The target is the uncharacterized 14.6 kDa protein in the sodA1 3' region of Leptolyngbya boryana: MQTLAQMDILVVDDDPDTRDLLRFMLEDEGAIVTVAPNAKEALSLLERELPKLLVSDVAMPEMDGFELIGRVRELPKGETLPAIALTAYAREEDRQAALRSGFNDYLTKPVDPLELIRLVQQYCLAFPPDA

The starting design is an 80-residue minibinder: STVRITIRFEGDDPEQLRQAVEWILRAAETLGLDVEVRVEGDTVTIEIRGLSPQQAKAIRAWVRYLARYLGLEVRVEIEE

The predicted pose of the binder on its target:
Amino acid sequence: MQTLAQMDILVVDDDPDTRDLLRFMLEDEGAIVTVAPNAKEALSLLERELPKLLVSDVAMPEMDGFELIGRVRELPKGETLPAIALTAYAREEDRQAALRSGFNDYLTKPVDPLELIRLVQQYCLAFPPDA
Amino acid sequence: STVRITIRFEGDDPEQLRQAVEWILRAAETLGLDVEVRVEGDTVTIEIRGLSPQQAKAIRAWVRYLARYLGLEVRVEIEE
């Protein structure tokens, strides 16, 4: 099933294996996936065109995911962009920190492909494409 | 397509192997795929059948990612 057909998704993670994983899994569902290896490149892409969904690692060098989402929320139409955090931290306080920083939801690493797809579907289908 | 996953483990920390096998089997079961597991010495072989070509590539990427996260040595082959 291609439940994410034509959905533009931006994936931000400094680990190339994570970028490949997320791209292949989301593209298998029909998504159009753009990848960025760091927050600076992600912001450059976001300033040109917002995707339907942002999936971003939290722990990145230089500019982490908390700083990235803060910048995104200041962009035109960025305040309402659905965003999912990827985190290695399973403690409740870390989860709450991601939500307070501006993310809508989170996934813990290592990424469970079934939970990834379910969560991405939830946010992409709840916010249908502009038409 | 068929994906064959070969996991060699060092024997010092079997928890990571158990976690990897559990995750792979759960994914295959949830997707309704046929799966076979063999254990021979220090090697576990998992064979997943019935995948589309796109599913096979996604599973290969995920298994390689998971193995790196858990510190396991894996070989993943796709058989058309």

The site on the target has a hydrophobic centre, where helical Leu21, Phe24 and Met25 meet Pro110 and Val111 of a loop and Pro113 and Leu114 just beyond it. Acidic residues, including Asp17 and Asp112, border it. The binder lays Trp23, Arg26 and Thr30 of its first helix against the stretch from Pro110 to Leu114, while its second helix spans the site with residues such as Trp62, Tyr65 and Arg68. All structures and binding effects here are computed, not measured.

We begin with A27M, in the first helix, where alanine has no steady contact with the target. The mutation is predicted to leave the stability of the complex about unchanged. Methionine only grazes target Leu114, and the binder loses Ala61's packing and Tyr69's hydrogen bond. The starting design remains the current lead.

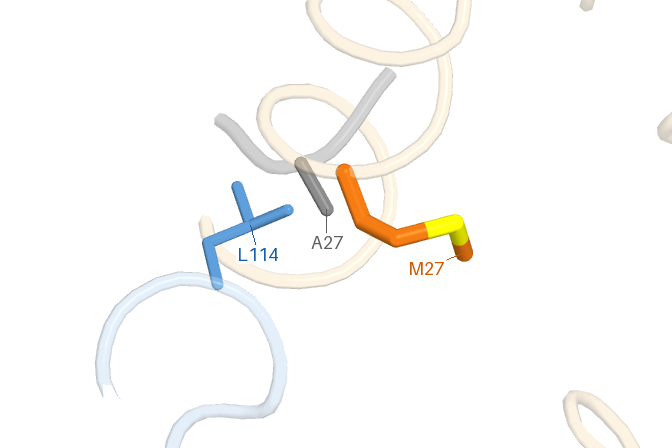
A27M beside target Leu114, with the old side chain gray, the new one orange and the target blue. Dashes in these pictures mark polar contacts in a single prediction; a bond that most other predictions lack is treated as absent in the text.

The next step is A58Y, at a second-helix alanine lying against target Phe24 and Met25. Following it, the binder is expected to bind less tightly. No reliable pose emerges, but a ring may well be too large for this space.

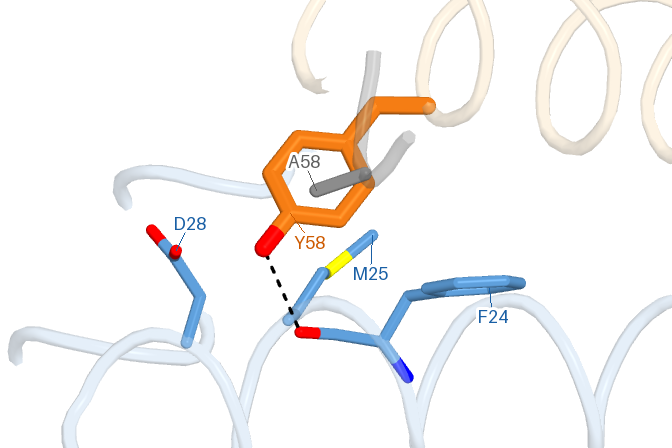
A58Y with target Phe24, Met25 and Asp28.

A27I returns to the alanine that lacks a steady partner. With it included, the binder is predicted to outbind the current lead, and takes its place. Ile27 rests on target Pro113 and Leu114. Since methionine gives no gain here, hydrophobicity alone seems insufficient; the stiffer, branched shape probably fits better.

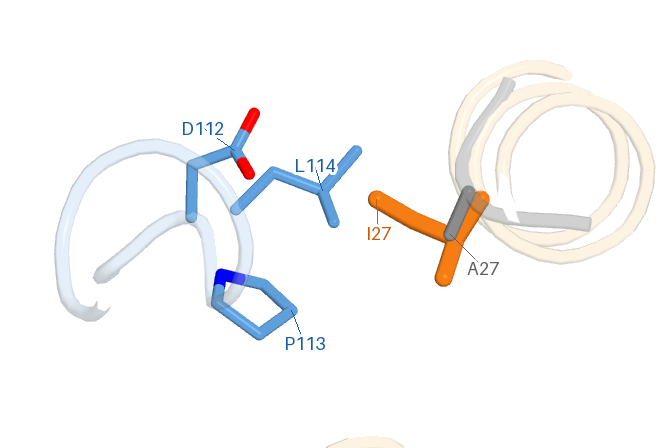
A27I with target Asp112, Pro113 and Leu114.

Y65I replaces a second-helix tyrosine that touches target Thr18, Leu21, Pro110 and Val111 and hydrogen-bonds to the Val111 backbone. The computed outcome is a much more stable complex, so Ile65 joins Ile27 in the current lead. It sits against target Asp17, Thr18 and Leu21. Binder Ser52 gains a hydrogen bond to target Asp28 and binder Lys57 reaches target Phe24, though a few other contacts go. The smaller side chain may let the helix settle more favorably.

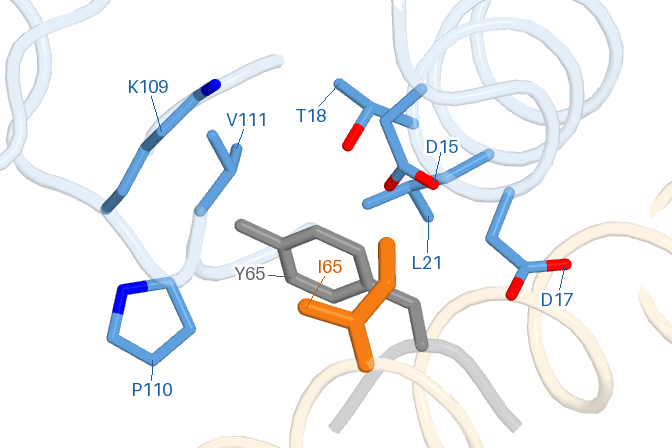
Y65I with target Asp17, Thr18, Leu21, Pro110 and Val111.

Q54M/I65K changes a second-helix glutamine touching target Asp28, together with that new isoleucine. After these mutations, predicted binding is far weaker, and the binder cannot be placed reliably. A charge near target Leu21 could be costly, but the two effects are not separated.

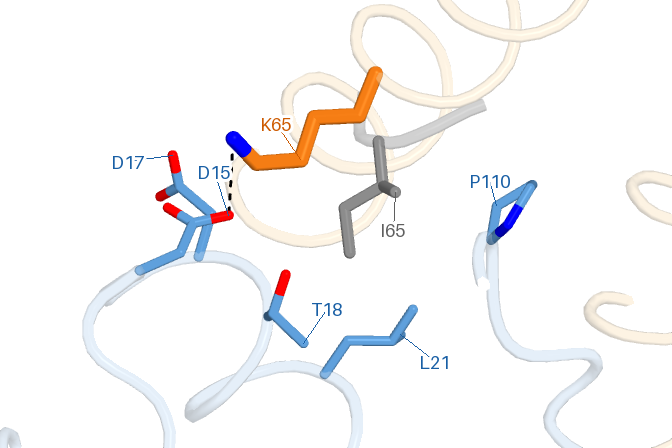
I65K with target Asp15, Asp17, Thr18, Leu21 and Pro110.

Q54W/A58F puts aromatics where glutamine meets target Asp28 and alanine meets target Phe24 and Met25. With both present, the binder is expected to fall far short of the current lead. There is no trustworthy pose to inspect. Crowding at 58 would agree with A58Y, although the tryptophan may contribute.

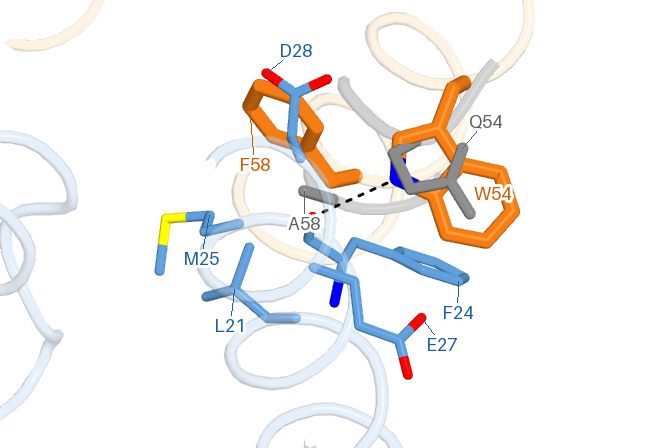
Q54W/A58F with target Leu21, Phe24, Met25, Glu27 and Asp28.

A61N/I65D alters neighbouring turns of the second helix, where alanine touches target Asp17, Asp20 and Leu21, and isoleucine touches Asp17, Thr18 and Leu21. The pair strongly destabilizes the modelled complex. The pose shifts: Asn61 hydrogen-bonds to target Asp17, while Asp65 merely brushes target Pro110. Probably that bond cannot repay the loss of nonpolar packing and the arrival of a carboxylate near an acidic surface.

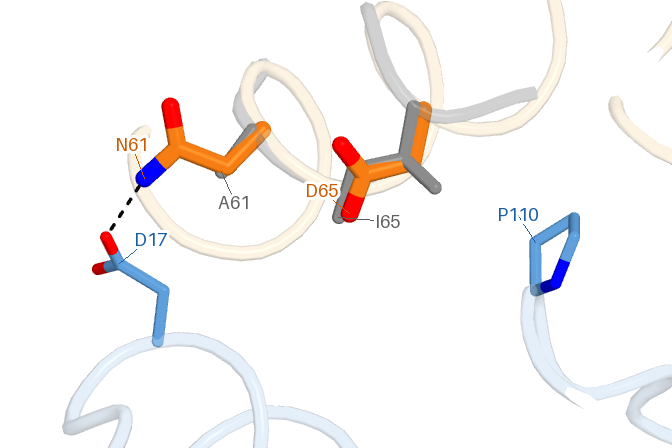
A61N/I65D with target Asp17 and Pro110, the old binder superposed on the new pose.

A61W changes only that alanine, over target Asp17, Asp20 and Leu21. Following this step, the binder is predicted to hold far less tightly. No dependable pose explains it, though an indole presumably cannot fit where a methyl already reaches the target.

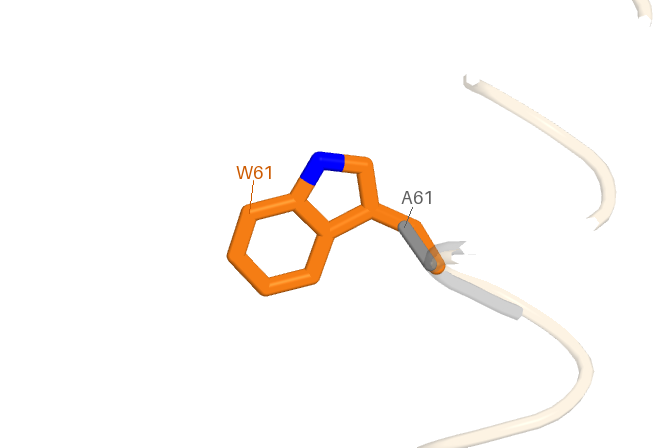
A61W, the old binder superposed on the new pose.

T30Y/Q54R involves both helices: threonine contacts target Leu114, and glutamine target Asp28. Carrying the pair, the binder is expected to outperform the current lead, and both mutations are kept. Tyr30 retains Leu114, adds target Met25 and hydrogen-bonds to target Glu29. Arg54 lies along target Phe24 and forms a salt bridge with Glu27. Binder Leu31 and Gln55 also reach Phe24, while binder Trp23 lets go of target Asp112. Each new side chain combines packing with a polar tip suited to an acid, so either or both could account for the gain.

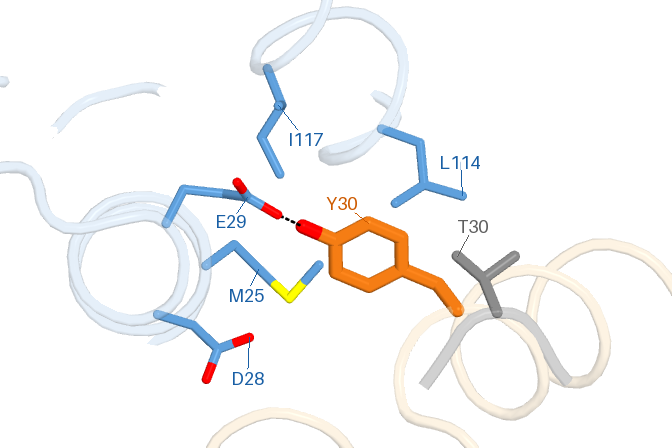
T30Y with target Met25, Glu29 and Leu114, the old binder superposed on the new pose.

R54Q/A58D exchanges the arginine on target Phe24 and Glu27 and the alanine on Phe24. The predicted result is a greatly destabilized complex, with no convincing pose. Removing a salt bridge and setting a carboxylate against an aromatic ring are both plausible causes.

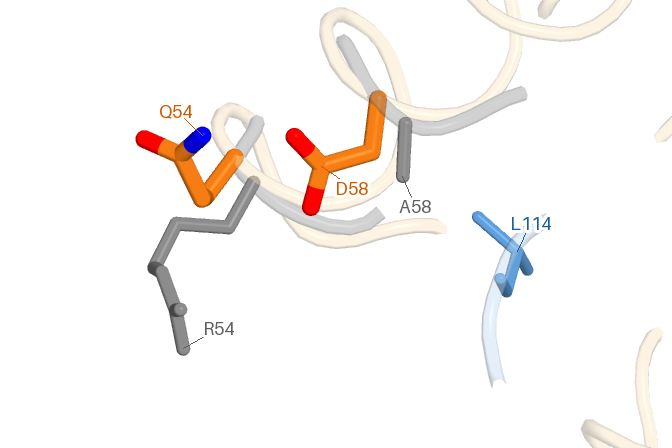
R54Q/A58D with target Leu114, the old binder superposed on the new pose.

R54Q/R68E pairs the same reversion with a change to the second-helix arginine that bridges to target Asp15 and Asp17. With these mutations, computed binding is much weaker. Gln54 keeps target Phe24 but not Glu27, and Glu68 finds no steady partner. Lost salt bridges and charge repulsion likely outweigh a new bridge from binder Lys57 to target Asp20.

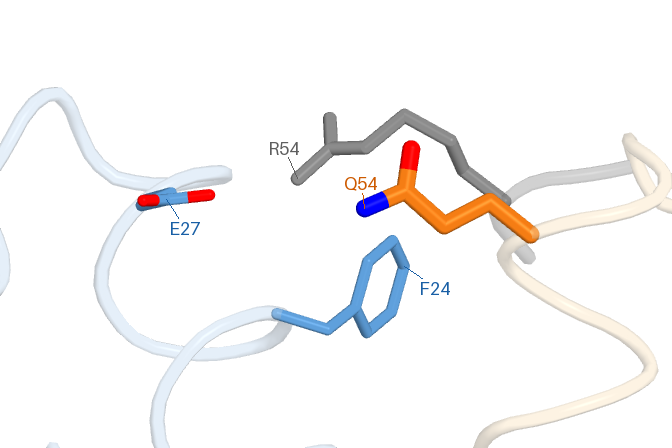
R54Q with target Phe24 and Glu27.

I27F/I65N replaces two isoleucines, the first now on target Met25 and Pro113, the second on Asp17 and Thr18. As long as both mutations are present, the binder is predicted to trail the current lead by a wide margin. Phe27 keeps the same partners, whereas Asn65 trades its packing for a hydrogen bond to target Asp15. Binder Tyr30, Ala61 and Trp62 each lose some hydrophobic contact. The trade at 65 looks unfavorable, but the larger ring could also disturb the fit.

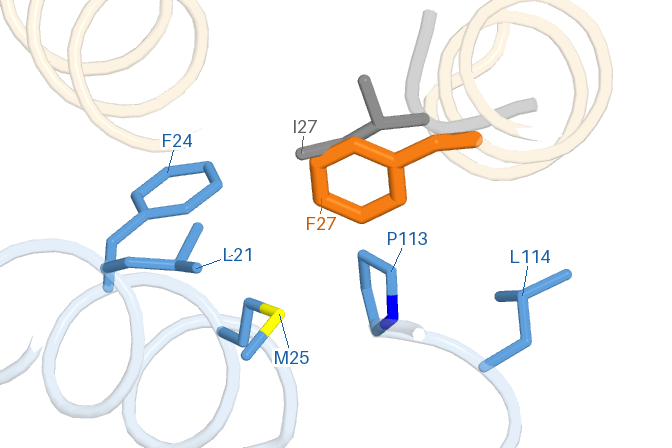
I27F with target Leu21, Phe24, Met25, Pro113 and Leu114.

A58L lengthens the side chain facing target Phe24. In the prediction, this sharply destabilizes the complex. Leucine touches target Asp20 as well as Phe24, and binder Trp23 gains contacts, yet binder Arg54 loses its salt bridge and Ala61 loses target Leu21. The added bulk probably keeps the second helix from seating as before.

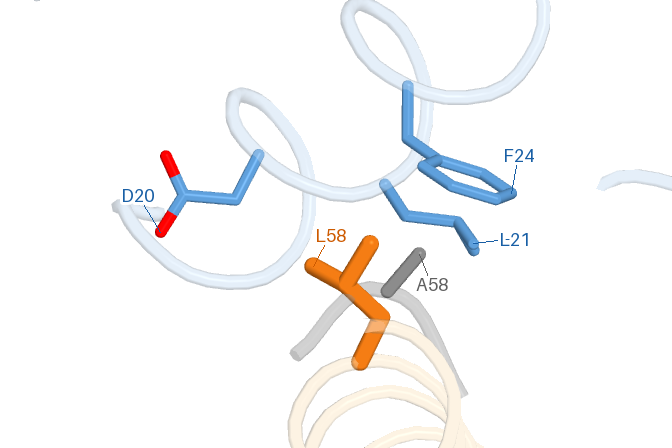
A58L with target Asp20, Leu21 and Phe24.

R54Q/R64D removes the arginine on target Phe24 and Glu27 along with another in the second helix, which lies against target Asp17 and pairs with its charge. Following this step, the binder is expected to bind far less tightly. No pose is reliable, so lost ion pairs and repulsion from Asp17 remain an inference, and neither mutation can be singled out.

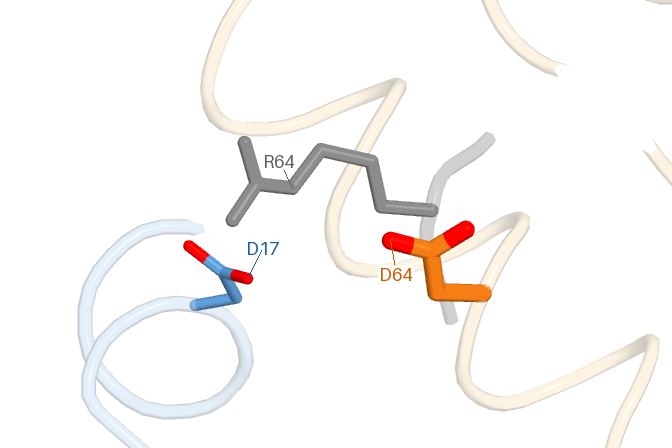
R64D with target Asp17.

The best design overall carries I27 and the other retained mutations, A27I/T30Y/Q54R/Y65I in full, and is predicted to bind far better than the start: STVRITIRFEGDDPEQLRQAVEWILRIAEYLGLDVEVRVEGDTVTIEIRGLSPRQAKAIRAWVRILARYLGLEVRVEIEE

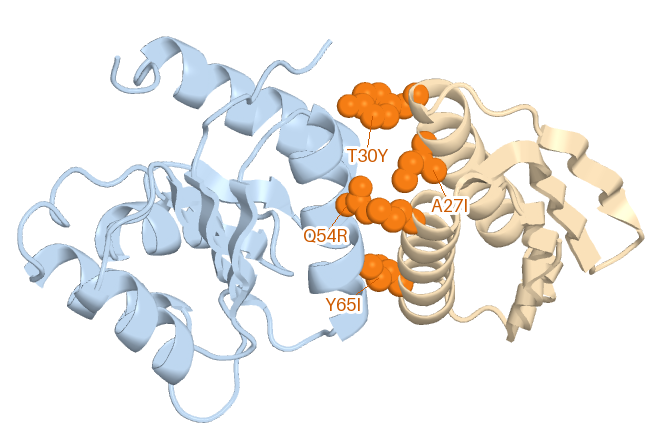
The whole final complex, target pale blue and binder pale orange, with side chains that differ from the start as orange spheres.

The predictions favor a binder that covers the hydrophobic centre closely and meets the acidic border with positive charge. In the binder, Trp62 spans target Leu21 and the stretch from Pro110 to Pro113, with Trp23 and Tyr69 also on Pro110, although these aromatics are never varied. Isoleucine at binder positions 27 and 65 has the clearest support, each from a single mutation. Tyr30 and Arg54 are favored as a pair, providing packing while reaching target Glu29 and Glu27. Arginines at 64 and 68 complement target Asp17 and Asp15.

The predictions also favor keeping alanine at binder positions 58 and 61, where every larger replacement fares worse. They argue against acidic residues at 58, 64 and 68, and against lysine, aspartate or asparagine at 65, though that evidence comes entirely from paired mutations.